# Tuning a minibinder against an Algiphilus VOC family protein

The target was a protein of the vicinal oxygen chelate (VOC) family from Algiphilus.

Target sequence: MSGIGIDGVRQIAVTVSDLDRAVHFYADVLGMDLRFRNEKLAFFDCGTTRLLLALKGQDDADGIVLYFEVADIFTAVDTLRDSGIAIEKEPACLARMAGRAMWVSFFRDSEGALAALIAEHADDGGTDAPDAA

The binder had 69 residues, with two strands and three helices.

Starting sequence: DKNKIEIVFKNGEKLIIDKEAMREFSSKFHGVESPDDILLKVMALVRDFLKDSEENRKEFDEIIKEIAK

Computed backbone of the complex, before any changes:
């Protein structure tokens, strides 16, 4: 085992200054599949990785957030914490379906940039969804 | 109900999104976002749960299109 067991990049979120221009580039010039958009967001499929374009706000901050897939988010976060990495957001369960739960966590990389972990864990599946309400 | 969004597919399966986790998810990248923008980002991520059902994916995509309009 090396590192935290990254299985791939599930999503890349990129801020853009002109969403119409960016959508034209990725959809029409590069030929990527535009799944959905509105005035501020555009989502593309790229194999098993999703590209999210987000219209940049008034701030000058540009950014890319990489969402790394891991098998065990809790072990991954513990490993990062033990290595001195700042955990921006502890693992939280975002969604559940059919005995599966999606967990997301955020950390800061070596440059101070935001990055994310995403993991699919087995849901307990015992009784009804106990604490979602 | 009050802390979850529940999507029920024709086959009876349910996708449950935690509203509090959803709001915390969106706050890390941008300042103020509309509720629809936050929901679209989350739905894009959780769409991966539907890999086993083309019918569920189609139903889900129609909901996304409605929200994105």

The site lay mostly on the target's strands, where nonpolar Phe36, Phe43, Leu94, Met97 and Phe106 mingled with charged Arg10, Arg50, Glu88 and Lys89. All structures and binding outcomes here were computed, so they are plausible estimates rather than measurements.

Each round altered the working design, the best so far. Mutated residues always belong to the binder, and their contact partners to the target.

## Round 1

This round put glutamine in place of Ile16, glutamate in place of Asp48 and tyrosine in place of Phe49. Ile16 had paired backbones with target Arg96, Asp48 had formed salt bridges with Arg10 and Arg50, and Phe49 had nestled among Ala95, Met97, Met102 and their neighbors.

The set was computed to be strongly unfavorable. Glu48 lost the bridges and approached negatively charged target Asp45, while Tyr49 lost much of the packing. Either could explain the setback.

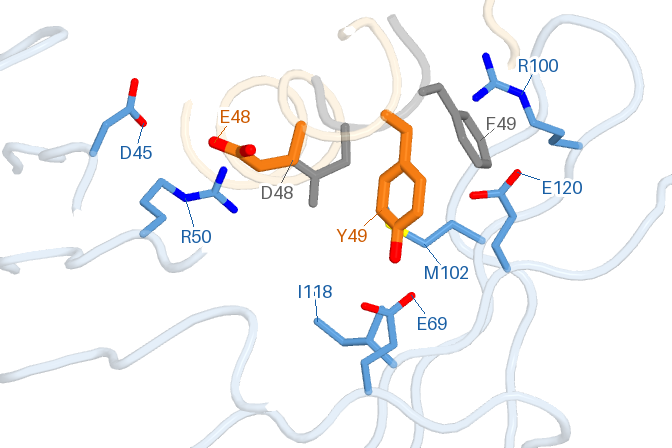
Tyrosine in place of Phe49 and glutamate in place of Asp48 (old gray, new orange), with target Asp45, Arg50 and Met102 (blue). Dashes in these pictures mark polar contacts in a single prediction; the text follows the consensus of the predictions, so the two can differ.

## Round 2

Serine went in place of Val42, which touched target Leu94, and arginine in place of Lys51, near Arg100.

The pair came out far behind in the prediction. Arg51 gained a salt bridge to Glu120, but Ser42 made no lasting contact. Losing nonpolar packing on Leu94 was the likelier cost.

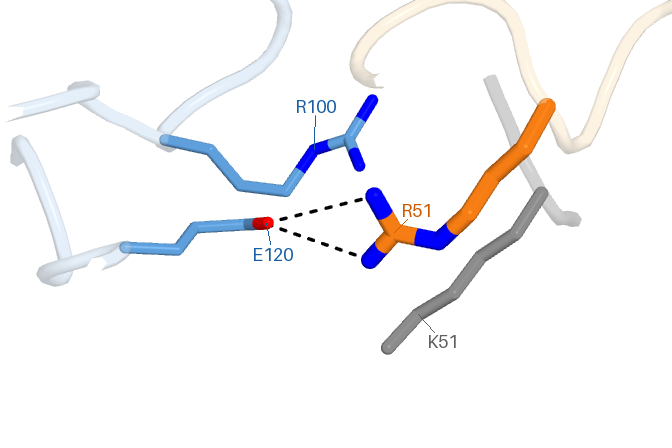
Arginine in place of Lys51, with target Arg100 and Glu120.

## Round 3

The strands received tyrosine in place of Phe9, which rested on target Met97, and leucine in place of Asp18, whose backbone bonded to Leu94.

This was computed to be very unfavorable. Both interactions survived and Leu18 added packing against Cys93 and Leu94, so the contacts did not explain the result.

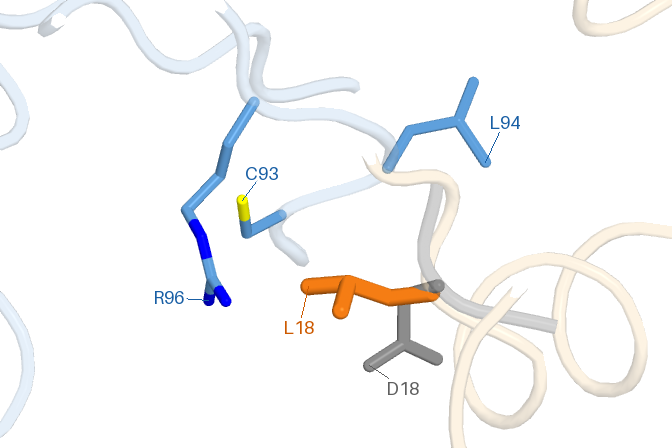
Leucine in place of Asp18, with target Cys93, Leu94 and Arg96.

## Round 4

Asparagine was tried in place of Asp1, which had no stable partner, with serine in place of Asp18, the backbone partner of target Leu94.

The variant came out ahead in the prediction and became the working design. Asn1 stayed free and Ser18 kept the backbone bond. A small, uncharged side chain may have suited this strand pairing, though neither mutation was tested alone.

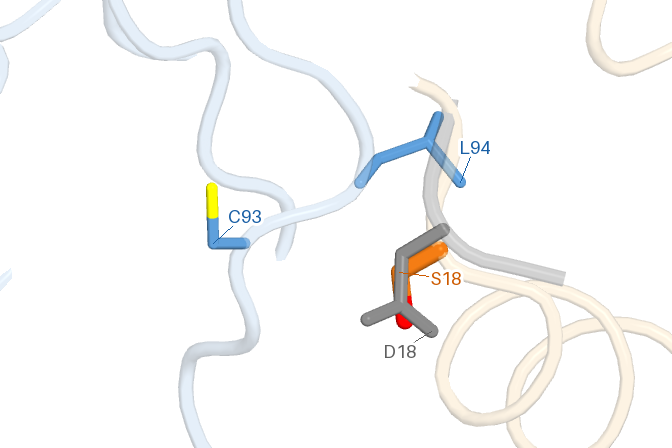
Serine in place of Asp18, with target Cys93 and Leu94.

## Round 5

Next came aspartate in place of Glu13, phenylalanine in place of Ile17 and methionine in place of Phe29. Glu13 had leaned on target Met97, Ile17 had grazed Leu94 and Ala95, and Phe29 had brushed Tyr67.

The combination was computed to be unfavorable. Phe17 reached Ala95 and Met29 reached Val65, but binder Lys28 lost packing on Lys89, Phe106 and Leu114, perhaps because the first helix shifted.

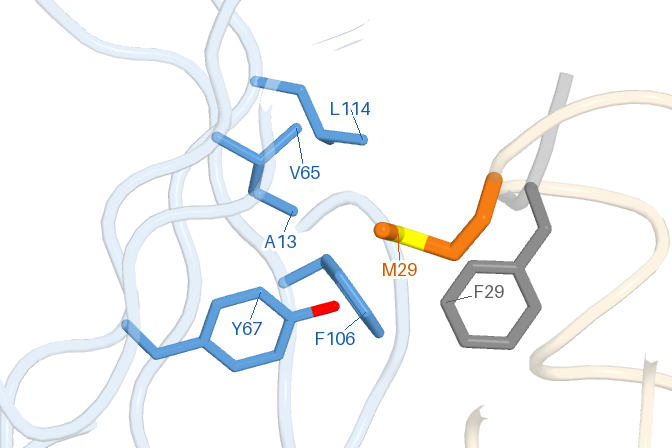
Methionine in place of Phe29, with target Val65 and Tyr67.

## Round 6

Valine went in place of Ile16, backbone-bonded to target Arg96, and serine in place of Val42, which lay against Leu94.

In the prediction, the pair came out behind. Val16 preserved the bond, whereas Ser42 hardly reached Leu94. As in round 2, serine seemed too small and polar for this position.

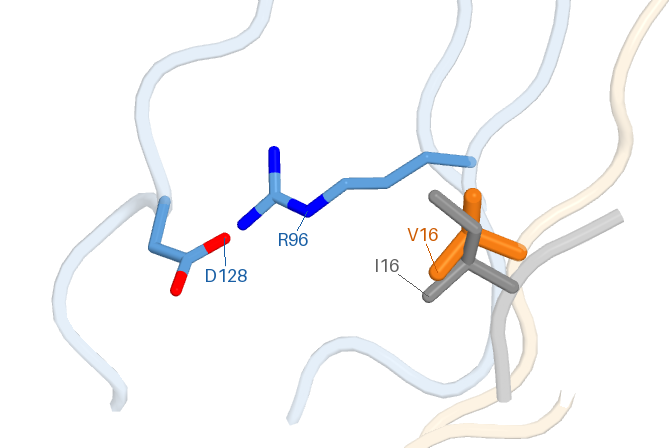
Valine in place of Ile16, with target Arg96 and Asp128.

## Round 7

The mutations were valine in place of Lys4, salt-bridged to target Asp128, and phenylalanine in place of Ile17, which skimmed Leu94 and Ala95.

They were computed to be unfavorable. The bridge vanished, Phe17 met Ala95, and binder Val46 left Leu94. The lost charge pair or the ring's bulk, shared with round 5, may have been responsible.

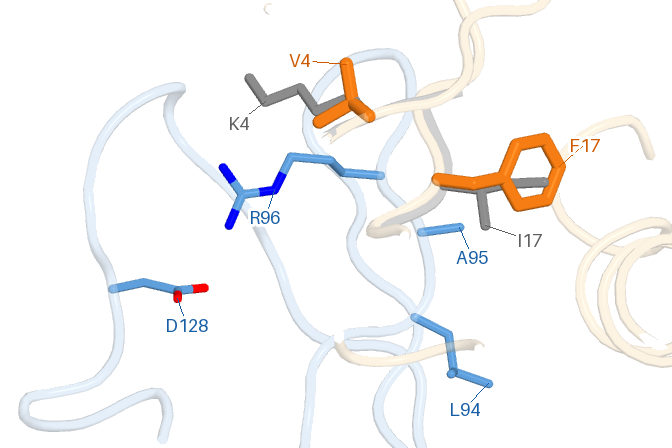
Phenylalanine in place of Ile17 and valine in place of Lys4, with target Ala95 and Asp128.

## Round 8

Histidine went in place of Lys28, which bridged to target Glu88 and lay across Lys89, Phe106 and Leu114. Methionine went in place of Lys65, which grazed Phe36.

The prediction was about level, and the working design stayed. His28 hydrogen-bonded to Glu88 and kept most packing, apparently an even trade. Met65 settled on Phe36.

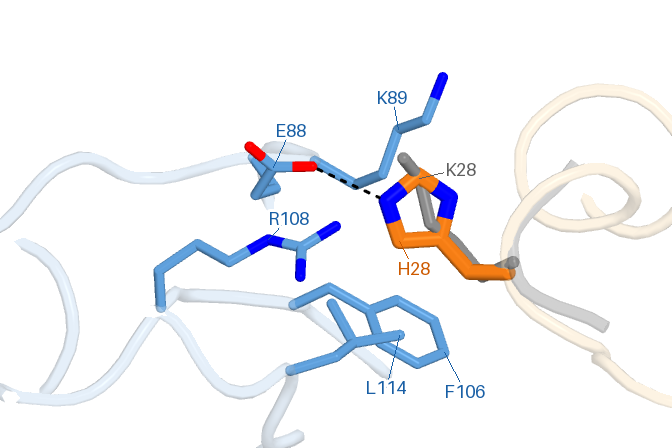
Histidine in place of Lys28, with target Glu88 and Phe106.

## Round 9

This round tried glutamate in place of Lys28 and asparagine in place of Asp37, the salt-bridge partners of target Glu88 and Lys40, respectively.

The pair was computed to be roughly neutral and was not kept. Glu28 bridged to Lys89, and Asn37 hydrogen-bonded to Asn38. With Glu88 and Lys89 adjacent, the target could seemingly accommodate either charge.

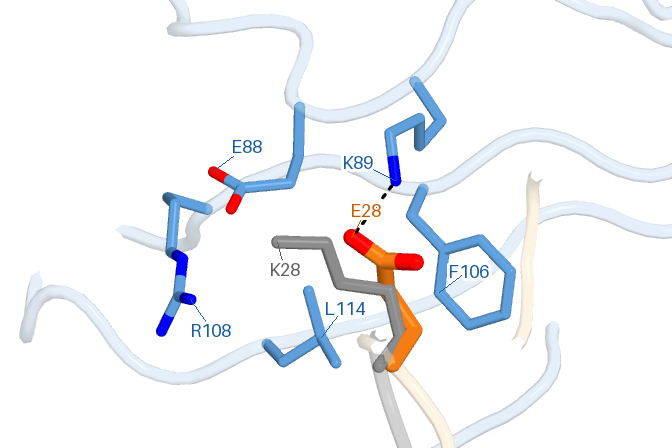
Glutamate in place of Lys28, with target Glu88 and Lys89.

## Round 10

The second helix received methionine in place of Leu40, which touched target Leu41, and valine in place of Phe49, cradled by the stretch from Ala95 to Met102.

The variant came out far behind in the prediction. Met40 retained its contact, but Val49 no longer packed against Arg96, Arg100, Ala101 or Glu120. Valine was probably too small to fill the ring's space.

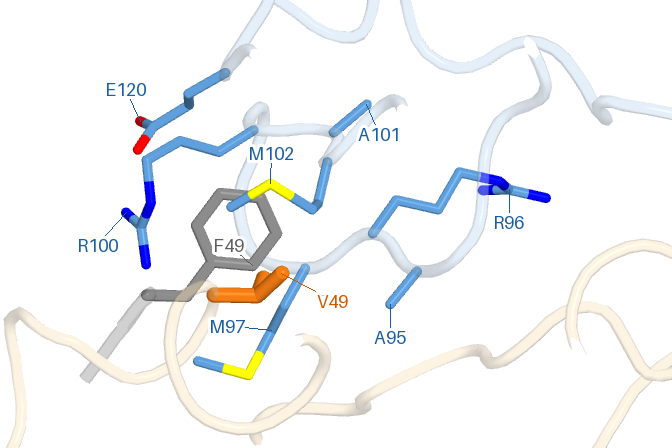
Valine in place of Phe49, with target Ala95, Met97 and Met102.

## Round 11

Leucine went in place of Met22, valine in place of Glu24 and asparagine in place of Asp61. The originals had lightly touched target Leu94, Lys89 and Arg35, respectively.

The trio was computed to be strongly unfavorable. Val24 rested on Lys89, while the others had no lasting partner. Removing acids near positive target residues may have mattered, since charges attract without close packing.

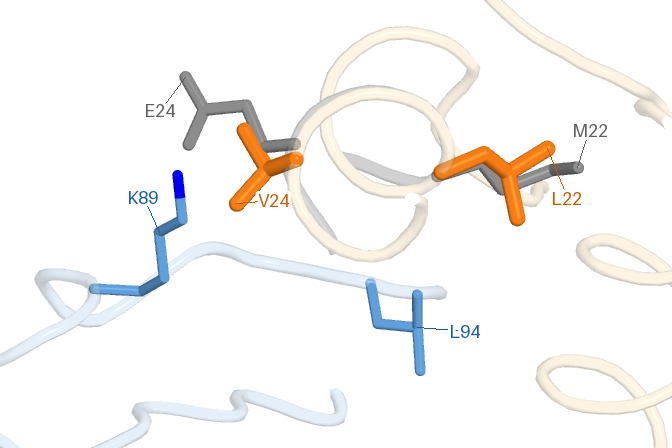
Valine in place of Glu24 and leucine in place of Met22, with target Lys89 and Leu94.

## Round 12

Here isoleucine stood in place of Val46, glutamine in place of Leu50 and leucine in place of Ile64. Val46 had contacted target Leu94 and Ala95, Leu50 had met Met97, and Ile64 had touched Phe36 and Phe43.

These came out behind in the prediction. Ile46 traded Leu94 for Met102, Leu64 lost Phe43, and Gln50 set a polar group against Met97. A poorer nonpolar fit was a plausible cause.

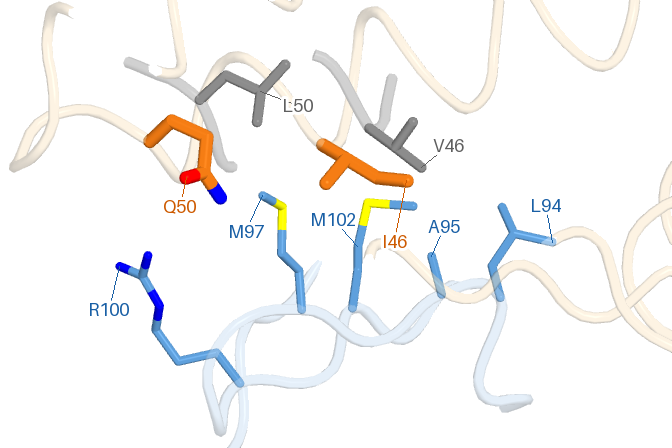
Isoleucine in place of Val46 and glutamine in place of Leu50, with target Leu94, Met97 and Met102.

## Round 13

Isoleucine was tried in place of Phe9, which lay on target Met97, with arginine in place of Lys65, at the edge of Phe36.

The result was computed to be very unfavorable. Ile9 lost Met97, and Arg65 bonded to the backbone of Arg35 while bringing like charges together. Alongside round 3, this suggested a preference for phenylalanine at binder position 9.

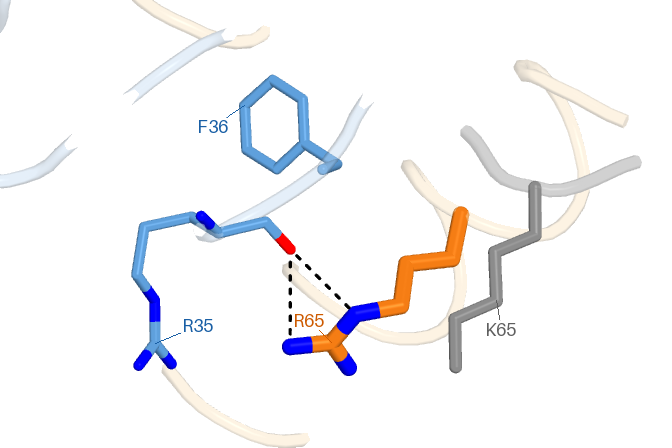
Arginine in place of Lys65, with target Arg35 and Phe36.

## Round 14

This round put tryptophan in place of Ser18, glutamate in place of Ala44 and lysine in place of Arg47. Ser18 had paired backbones with target Leu94, and the others had touched Phe43.

The set came out behind in the prediction. Trp18 spread over Cys93 and Arg96, Glu44 bridged to Arg35, and Lys47 lost Phe43. Tryptophan's bulk, or an acid pressed against target Phe36 and Phe43, may have outweighed the added contacts.

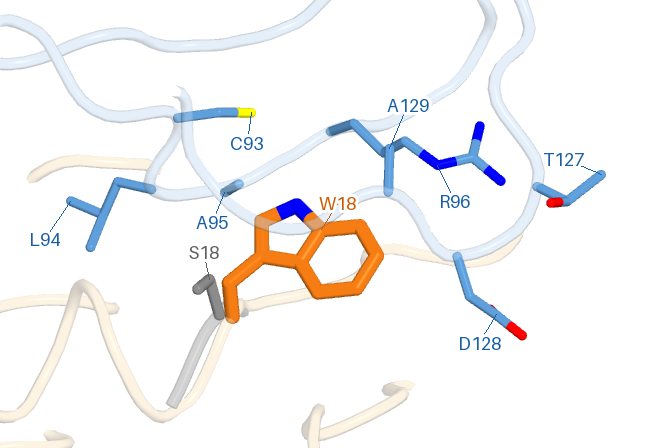
Tryptophan in place of Ser18, with target Cys93, Arg96 and Asp128.

## Round 15

Valine went in place of Glu24, arginine in place of Lys28 and aspartate in place of Asn56. Glu24 had brushed target Lys89, Lys28 had bridged to Glu88, and Asn56 had skimmed Met97.

Together they were computed to be unfavorable. Val24 packed against Lys89 and Phe106, but Arg28 made no bridge. Leaving both Glu88 and Lys89 without a charged partner was a possible cost.

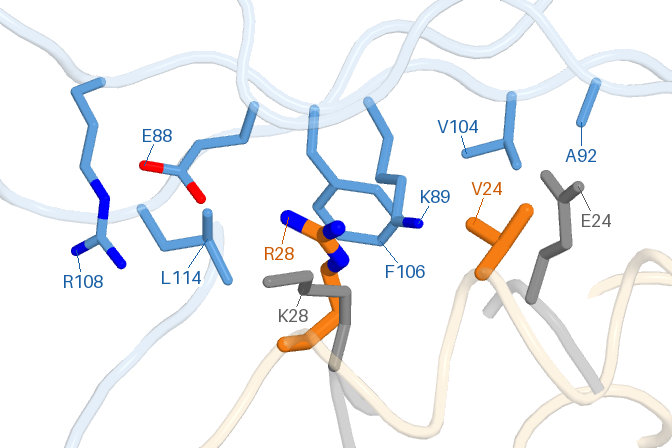
Arginine in place of Lys28 and valine in place of Glu24, with target Glu88, Lys89 and Phe106.

## Round 16

The first helix received isoleucine in place of Phe25, which touched target Lys89, Ala92, Val104 and Phe106, and aspartate in place of Lys28, the partner of Glu88.

The variant came out about even in the prediction and was not adopted. Ile25 sat on Leu94 and Phe106, and Asp28 bridged to Lys89, apparently compensating for the lost interactions.

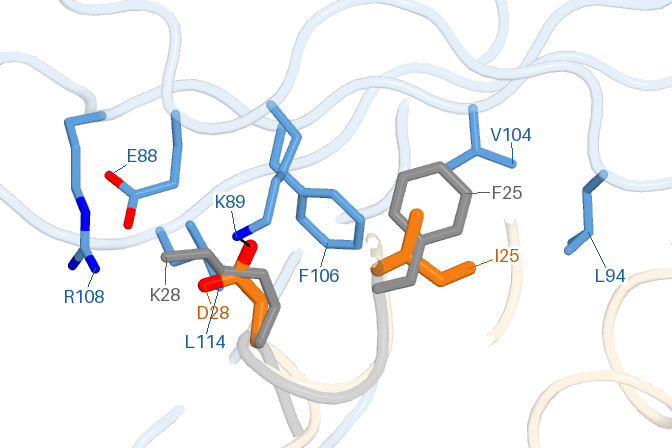
Aspartate in place of Lys28 and isoleucine in place of Phe25, with target Lys89, Leu94 and Phe106.

## Round 17

Isoleucine in place of Phe25 returned, with valine in place of Ala44 and arginine in place of Lys51. Phe25 had covered the patch around target Phe106, Ala44 had touched Phe43, and Lys51 had lacked a stable partner.

The combination was computed to be favorable and became the working design. Ile25 met Leu94 and Phe106, Val44 added packing on Arg50 and Leu52, and Arg51 bridged to Glu120 despite nearby target Arg10 and Arg100. Valine plausibly filled spare room, but no variant isolated its effect.

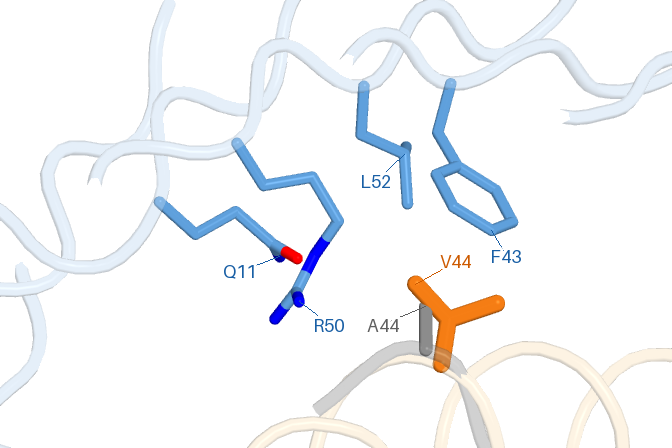
Valine in place of Ala44, with target Phe43, Arg50 and Leu52.

## Round 18

Aspartate went in place of Glu13, alanine in place of Val46 and methionine in place of Ile64. Glu13 had touched target Met97, Val46 had met Leu94 and Ala95, and Ile64 had rested on Phe36.

The prediction was essentially unchanged, so the working design stayed. Ala46 made only glancing contacts while Met64 added Phe43, perhaps offsetting the loss.

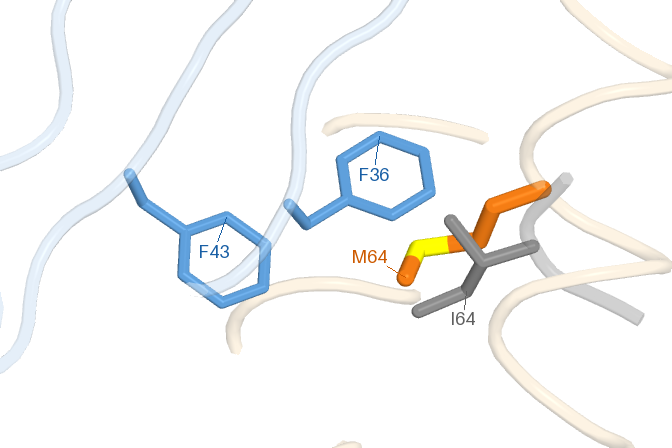
Methionine in place of Ile64, with target Phe36 and Phe43.

## What the target wants

The best design came from round 17 and was ahead of the start in the prediction, with a confidently modelled interface. It carried Asn1, Ser18, Ile25, Val44 and Arg51.

Final sequence: NKNKIEIVFKNGEKLIISKEAMREISSKFHGVESPDDILLKVMVLVRDFLRDSEENRKEFDEIIKEIAK

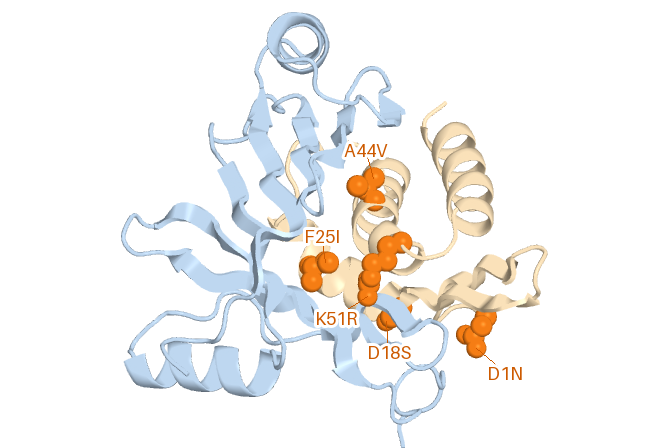
The final complex, with the target pale blue, the binder pale orange and the changed side chains as orange spheres.

Because mutations came in groups, preferences at single positions remain inferences. The predictions favored a second helix with phenylalanine at 49, compact nonpolar residues at 42, 44 and 46, and aspartate at 48 facing target Arg10 and Arg50. On the binder's strands, they favored Phe9 against target Met97 and backbone pairing through positions 16 and 18, with a small residue at 18. The first helix accepted phenylalanine or isoleucine at 25 and several polar residues at 28 that engaged target Glu88 or Lys89.

The predictions went against designs that replaced binder Phe9 or Phe49, added bulk at 17 or 18, removed the acid at 24, or put polar side chains at 42, 44 or 50. Extra contacts alone were no guarantee of better predicted binding.